Q: The target is a bacterial GNAT family protein: MVILKGANVQLRPASLKDAEARLALGTDVDIAEMFGVSRTDAKPMTIDAAHKWAQAQTENGHAWIIETDGRLIGEIKLHSFHVQDRRASMAVAIYDPAQLGKGFGTEAIRLLIQYAFTELKLHRIGIRVLAYNARAIRAYEKCGFVVEGRERETAFVNGVWHDDLMMGLLATEYRT

The starting minibinder is: MTKEELIALQDYLQDEMERLYYKMKGGPHNDQALAYGDPDDPNMKEYRRLKREYDAVENYLVEKYLK

The predicted pose of the binder on its target:
Amino acid sequence: MVILKGANVQLRPASLKDAEARLALGTDVDIAEMFGVSRTDAKPMTIDAAHKWAQAQTENGHAWIIETDGRLIGEIKLHSFHVQDRRASMAVAIYDPAQLGKGFGTEAIRLLIQYAFTELKLHRIGIRVLAYNARAIRAYEKCGFVVEGRERETAFVNGVWHDDLMMGLLATEYRT
Amino acid sequence: MTKEELIALQDYLQDEMERLYYKMKGGPHNDQALAYGDPDDPNMKEYRRLKREYDAVENYLVEKYLK
Repeated sequence: MVILKGANVQLRPASLKDAEARLALGTDVDIAEMFGVSRTDAKPMTIDAAHKWAQAQTENGHAWIIETDGRLIGEIKLHSFHVQDRRASMAVAIYDPAQLGKGFGTEAIRLLIQYAFTELKLHRIGIRVLAYNARAIRAYEKCGFVVEGRERETAFVNGVWHDDLMMGLLATEYRT
Repeated sequence: MTKEELIALQDYLQDEMERLYYKMKGGPHNDQALAYGDPDDPNMKEYRRLKREYDAVENYLVEKYLK
């Protein structure tokens, strides 16, 4: 797997040693909620879960660790590839709450969309995001993603039904 | 296996993973949400087993037919 270097972050392959860094970041209930986990359901990160996470990351040929200043802060990946249609989905997570709101997620997305369109020759990238995850929606919009639809009441979080947004970016729209 | 057979296998594995995810979380499939779940849940154990197979199939398809 390739390393994708930006000004403030890099995207690197995972290793089994990442389990300890992931464990140290633990579970932030506000971040978990942004992925549709009710606050009462967010479990503390365990060493076993961190090792299973790291193993899965090393086995995924299209998942990267987001790193800044030599520190693991999150992950980004392409998934659900359709090789005939030349499309995939993207997902990004920043696990360190101190690193939210600093443009690191946006930079990671830009690095990966450049790789996806120029090296993998994808035609399209799609994403799904909870409608209340304003930070992620803004990051995808800054990268040129366009809202394409809304799935009503697809997630039950903290006793309330919430919508998902679908967003997409076409290769013909990517120039920078 | 042929390209078409591998795509069908990818689709099958994706559907099974989504079914298990729904049993655990009751909502749209979201891998990152699973990091916050119970790692000892039997549905989670089966999900991880299918995920390894899914990733192997997808990695092969991308390397062979996308690049």

A: All structures and binding outcomes here are computed by a model, with nothing measured in an assay.

Q: In which direction does Q10→V + P28→K + Y65→K push binding?

A: Sharply downward, in the prediction, and no reliable pose remains. In the parent sequence, Q10 hydrogen-bonds to the backbone of target F81, while P28 rests on target T154 and Y65 on target V83. Valine's side chain cannot make that bond, and the lysines replace rings with flexible charges, so any of the three could be responsible.

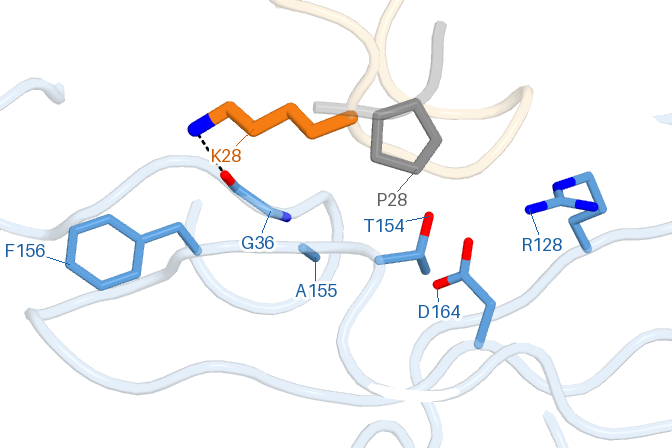
P28→K near target T154 and D164, with the old side chain gray, the new one orange and target residues blue. Here and below, any dashes link polar atoms that lie close in one sampled model; the description keeps to bonds found in a majority of the models.

Q: Could D55→T + E58→F + L66→W cost the binder some of its grip?

A: Yes, the predicted grip loosens. T55 settles against target N60, and W66 keeps much of leucine's contact around target F81 and L122. F58 still touches target S80 and F81 but gives up glutamate's hydrogen bonds to their backbone, a loss the added packing may not repay.

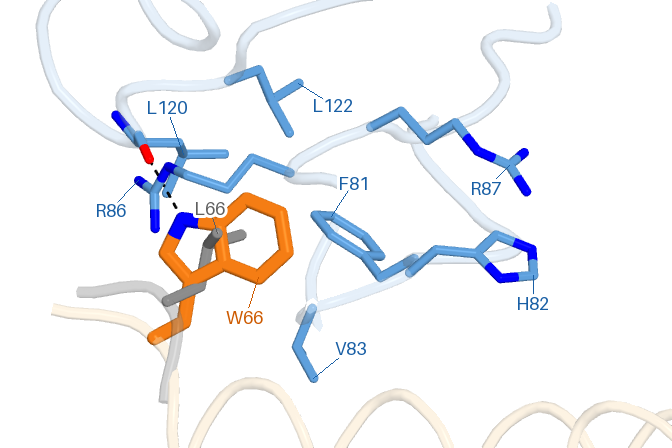
L66→W beside target F81, V83, R86, L120 and L122.

Q: True or false: Q32→E + L66→E makes for a weaker binder.

A: True, it is predicted to be far weaker, with no dependable pose. Binder Q32 lies on target F35 and A93, and binder L66 among target F81, R86, L120 and L122. Both sites are largely nonpolar, so burying a charge at either is probably costly.

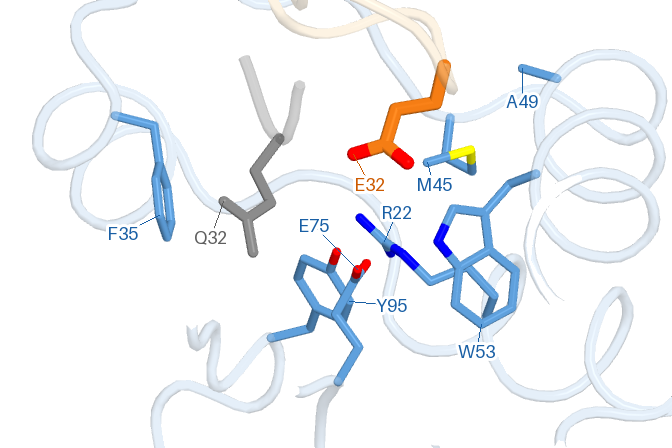
Q32→E laid onto the parent sequence's pose, near target F35, E75 and Y95.

Q: Is R48→N + R52→N + N59→L an upgrade?

A: No, a large predicted downgrade that leaves the pose uncertain. Binder R48 leans on target K52, binder R52 forms a salt bridge with target E59, and binder N59 hydrogen-bonds to the backbone of target E59 and G61. Asparagine lacks arginine's reach and charge, and leucine has no polar tip.

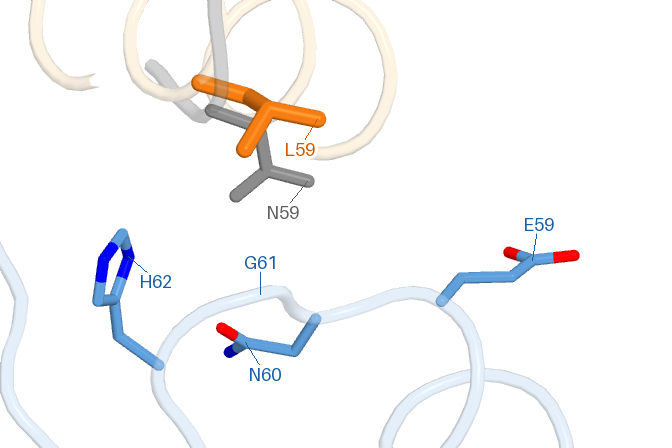
N59→L beside target E59, N60, G61 and H62.

Q: Suppose P28→D + A33→W + N59→Y were introduced. What would happen to binding?

A: It is expected to weaken greatly. D28 trades proline's packing on target T154 for a salt bridge to target R128, and W33 reaches target V37. Y59 only rests against target G61, without asparagine's two backbone bonds. As in the previous step, losing those bonds is a plausible but unisolated cause.

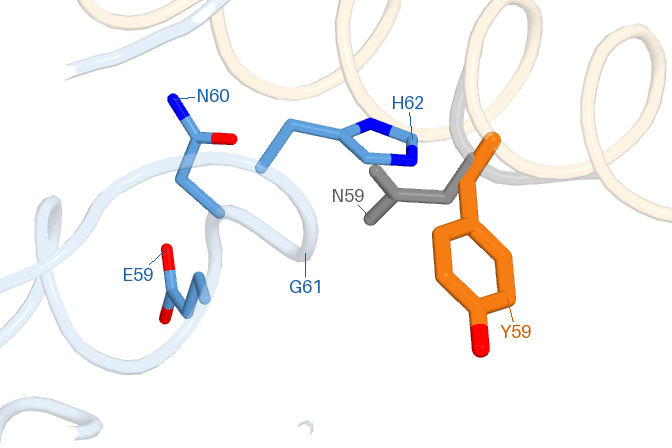
N59→Y next to target E59, N60 and G61.

Q: Which way does A33→G + L66→I move binding?

A: Downward, by the model. Binder position 33 only grazes target F35 and V37 either way. I66 keeps target F81, L120 and L122 and exchanges R86 for V83, while binder L61 slips off target V83. These modest shifts explain little, though glycine may destabilize the binder's second helix.

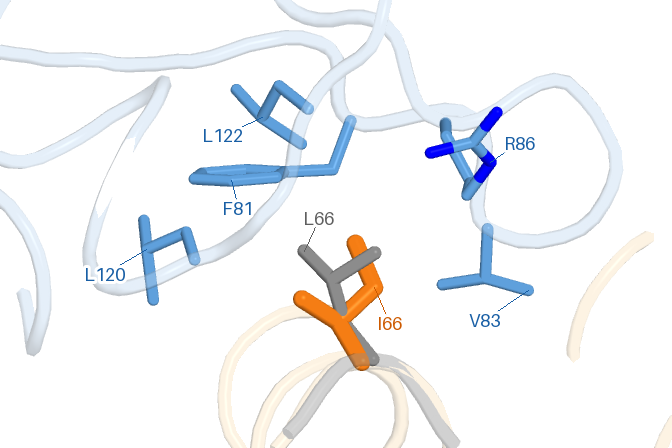
L66→I among target F81, V83, L120 and L122.

Q: Could Q32→T + R52→N + N59→L loosen the binder's hold?

A: Yes, severely in the prediction, and the model finds no convincing placement. The binder again sacrifices its salt bridge to target E59 and its bonds to the nearby backbone. Those two substitutions have already fared badly together, so this says little about threonine facing target F35 and A93.

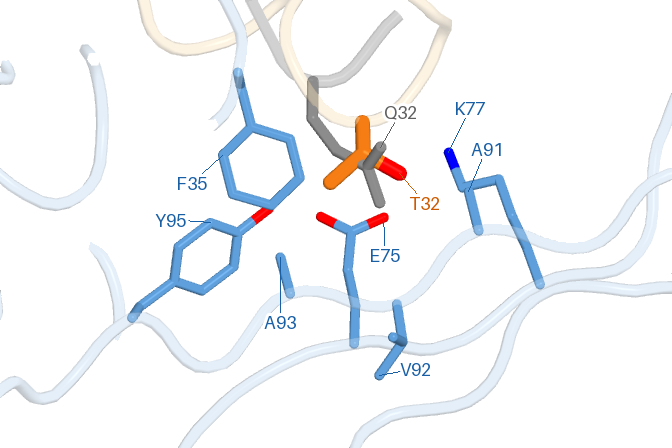
Q32→T near target F35, A91 and A93.

Q: True or false: Y36→H + E58→Y weakens binding.

A: True, predicted binding falls steeply and the pose becomes unreliable. Binder Y36 nestles against target T27, A32 and V37, and its backbone bonds to that of target K43. The smaller, more polar histidine may fill that site poorly. Tyrosine at 58, like phenylalanine earlier, also removes the carboxylate that bonds to target S80 and F81.

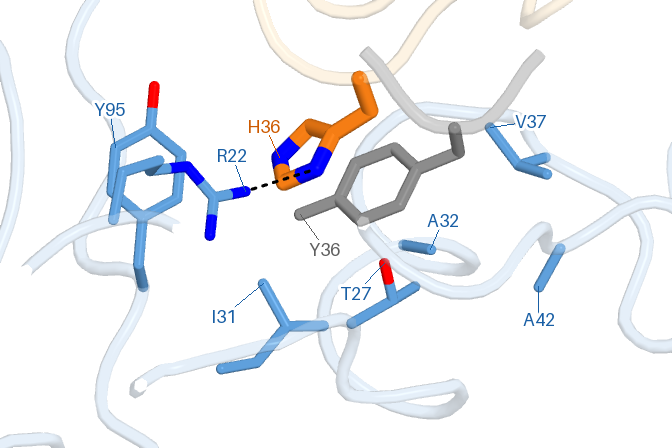
Y36→H near target T27, A32 and V37.

Q: Does Y36→W + D55→E count as an upgrade?

A: No, it is a large computed downgrade. W36 keeps tyrosine's contacts and adds target I31, F35 and Y95, while E55 gains a hydrogen bond to target N60. Elsewhere, binder N59 loses its bond to target G61, and binder K51 approaches the like-charged target K77. The contacts do not readily explain so big a drop.

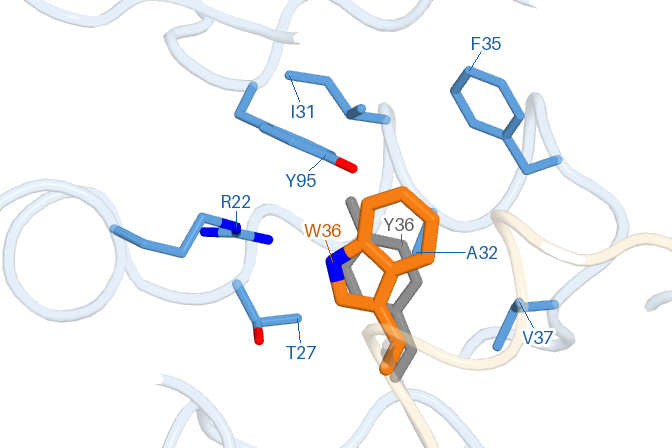
Y36→W among target T27, I31, A32, F35, V37 and Y95.

Q: Suppose the binder carried Q32→W + V62→L. How would it bind?

A: Much more weakly, the model predicts. W32 keeps target F35 but swaps A93 for Y95, and L62 keeps target F81 but leaves H62. The pose shifts, and binder K3, R48 and R52 each lose a contact. One or both larger side chains may be too bulky for the original fit.

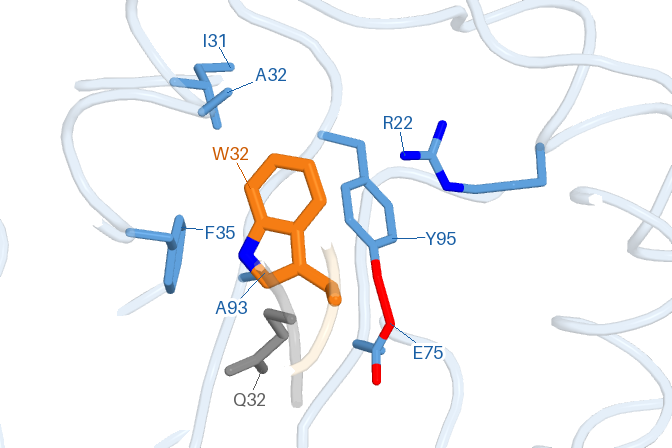
Q32→W near target F35, A93 and Y95.

Q: In which direction does Y36→W + R52→S + L61→Y push binding?

A: Far downward in the prediction, with no trustworthy pose. Serine cannot replace the salt bridge to target E59, and tyrosine puts a larger ring where leucine touches target V83. Tryptophan at binder position 36 again accompanies a large loss, which casts suspicion on it without isolating it.

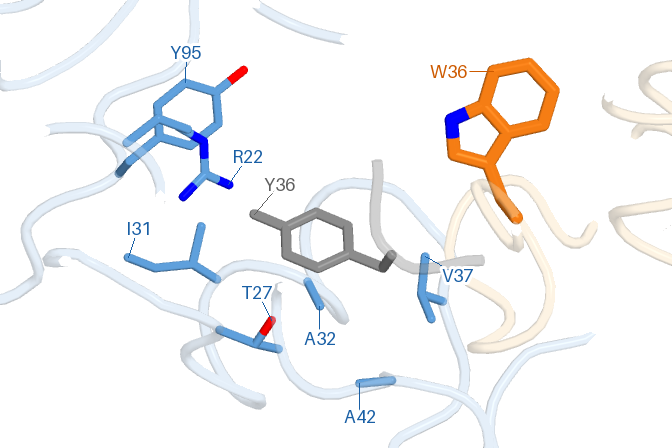
Y36→W laid onto the parent sequence's pose, near target T27, A32 and V37.

Q: Could Q32→N + A35→P + K51→R cost some grip?

A: Yes, the modelled grip slackens. N32 keeps target F35 and A93 and adds a backbone bond to target V92. P35, like alanine, only brushes the target, but proline may strain the second helix. R51 sits near target K77, where the lysine merely skims target N60, so charge repulsion could contribute too.

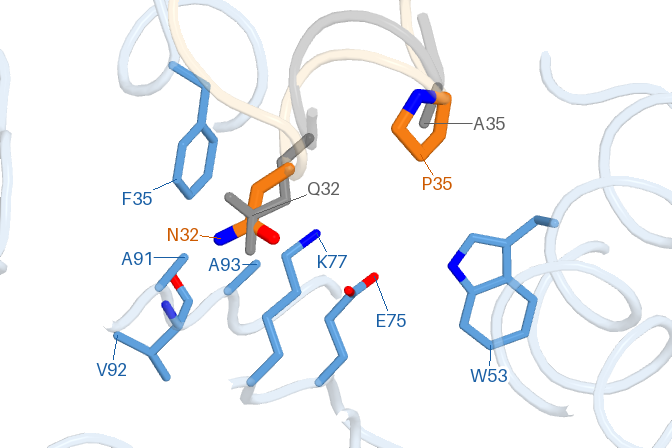
Q32→N + A35→P, with target F35, W53, V92 and A93.

Q: True or false: D55→N + L61→A makes the binder weaker.

A: False; predicted binding barely shifts, and the parent sequence stays. N55 lies closer against target E59 and N60 than aspartate does. A61 largely withdraws from target V83, but binder K3 and L6 now pack there, perhaps compensating for the missing leucine.

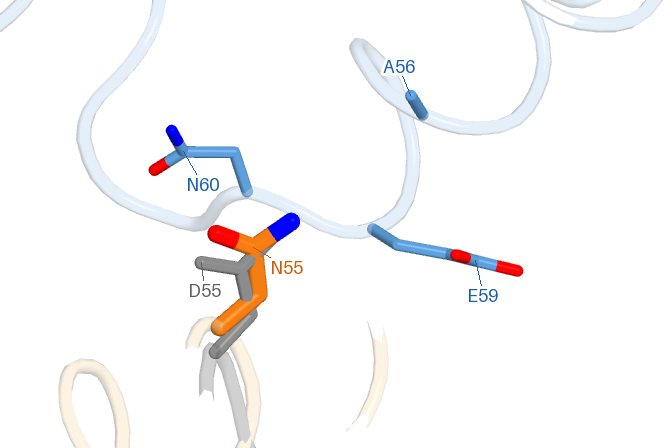
D55→N beside target A56, E59 and N60.

Q: Is A35→Y + P39→A + K51→E an upgrade?

A: No, the model predicts a downgrade. Y35 gains packing on target W53, A39 loses proline's faint contact with target D48, and E51 remains peripheral. Binder R48 also comes off target K52. That loss may matter, but the contacts give no clear cause.

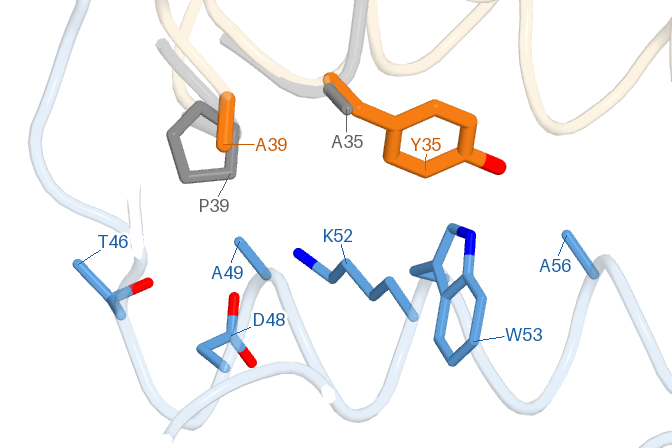
A35→Y + P39→A near target D48, A49 and W53.

Q: Suppose K3→N + P39→V + D55→S were introduced. What would binding do?

A: It is predicted to improve, and this becomes the parent sequence. V39 packs on target A49, whereas proline only skims target D48. N3 gives up a hydrogen bond to target Q84, which binder I7 now touches, and binder L66 leaves target R86 and L122. S55 makes little contact but removes a negative charge near target E59. The new packing and reduced repulsion could both help.

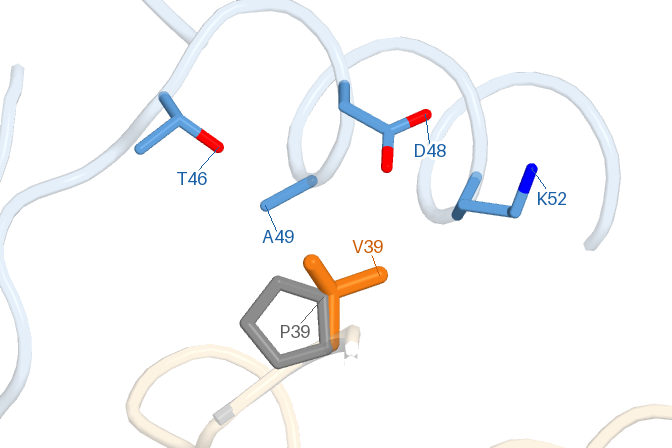
P39→V beside target D48, A49 and K52.

Q: Where does R48→Y + V62→P send binding?

A: Steeply downward in the prediction, with no credible pose. Binder R48 lies along target K52, and binder V62 against target H62 and F81. Proline lacks the backbone NH a helix needs, so it may distort the third helix, though the tyrosine could share the blame.

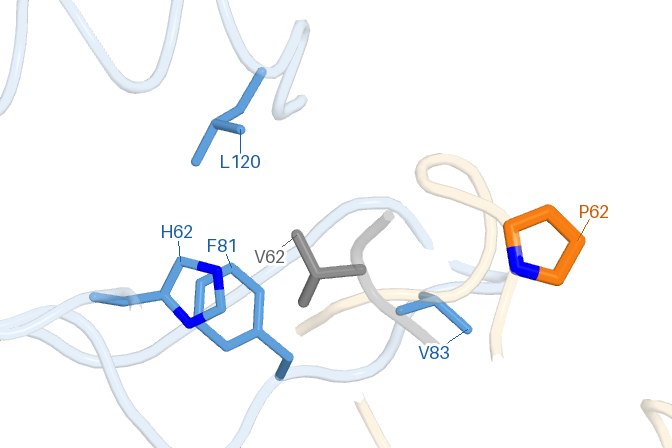
V62→P laid onto the parent sequence's pose, near target H62 and F81.

Q: Could H29→N + Q32→I cost the binder some of its hold?

A: No, the predicted hold tightens, and both substitutions join the parent sequence. Glutamine at 32 has by now kept only target F35, whereas isoleucine covers F35, A91 and A93, a nonpolar patch that probably suits it. N29 just grazes target H79, where histidine has no steady contact. Binder N30 loses a backbone bond to target F35, but binder Q14 and K25 gain hydrogen bonds to target S80 and G36. Neither substitution can take sole credit.

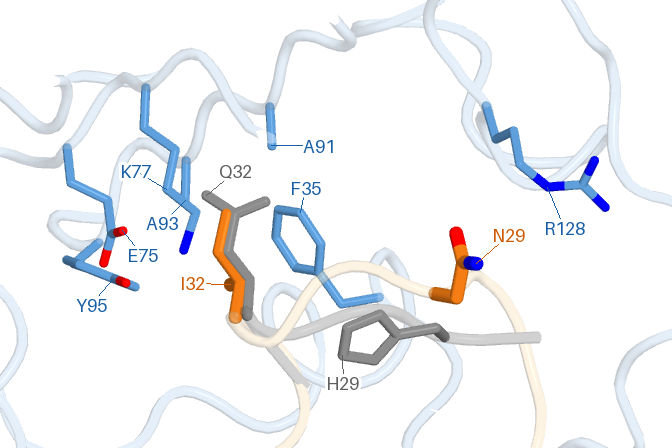
H29→N + Q32→I, with target F35, A91 and A93.

Q: True or false: P28→G + V39→A + L66→E weakens the binder's binding.

A: True, it is modelled as much weaker. G28 abandons proline's current contacts with target L130 and D164, and A39 retreats from target A49 and K52. E66 touches target L120 instead of F81 and V83, and binder L61 and K67 lose contacts as well. Stripping nonpolar packing from three sites probably adds up.

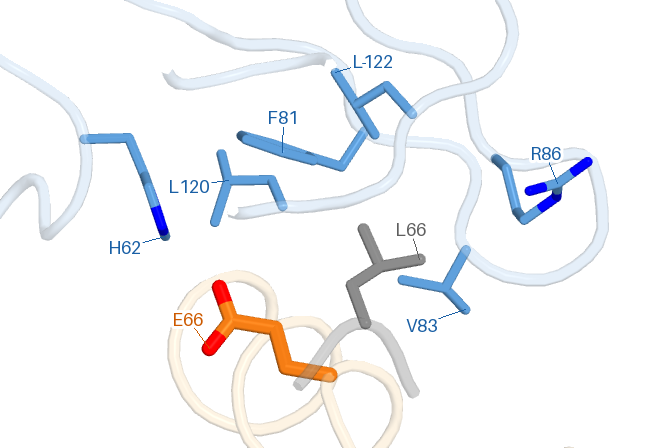
L66→E near target F81, V83 and L120.

Q: Which design comes out best overall?

A: The one carrying K3→N + H29→N + Q32→I + P39→V + D55→S, which has a confidently modelled interface and is predicted to bind better than the start: MTNEELIALQDYLQDEMERLYYKMKGGPNNDIALAYGDVDDPNMKEYRRLKREYSAVENYLVEKYLK

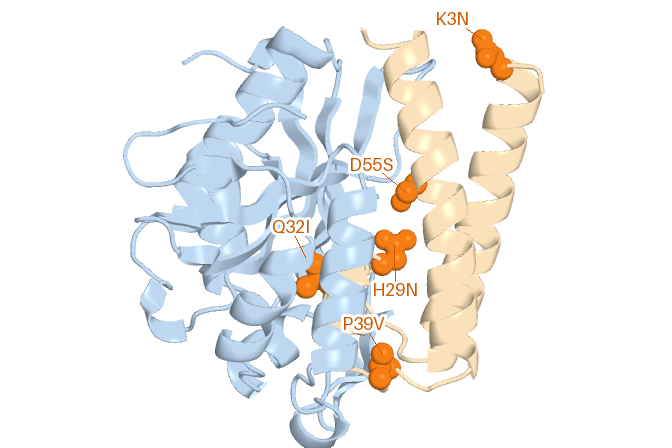
The final complex, with the target pale blue, the binder pale orange and side chains that differ from the start as orange spheres.

Q: What does this target want from a binder?

A: The predictions favor moderately sized nonpolar side chains on its nonpolar patches: isoleucine at binder position 32 for target F35, A91 and A93, valine at 39 for target A49 and K52, and proline at 28 for target L130. They also favor keeping binder Y36 against target T27, A32 and V37, and binder V62, Y65 and L66 around target F81 and V83.

Polar anchors complete the modelled interface. Binder Q10 and E58 bond to the target backbone around F81, and binder N59 to that of target E59 and G61. Binder D31 and R52 form salt bridges with target K77 and E59, respectively. Binder positions 3, 55 and 61 appear more forgiving.

Because substitutions always come in groups, the warnings are inferences. The predictions discourage glutamate at binder position 32 or 66, tryptophan at 32 or 36, proline or glycine within the helices, and trading the hydrogen bonds of binder E58 or N59 for bulk.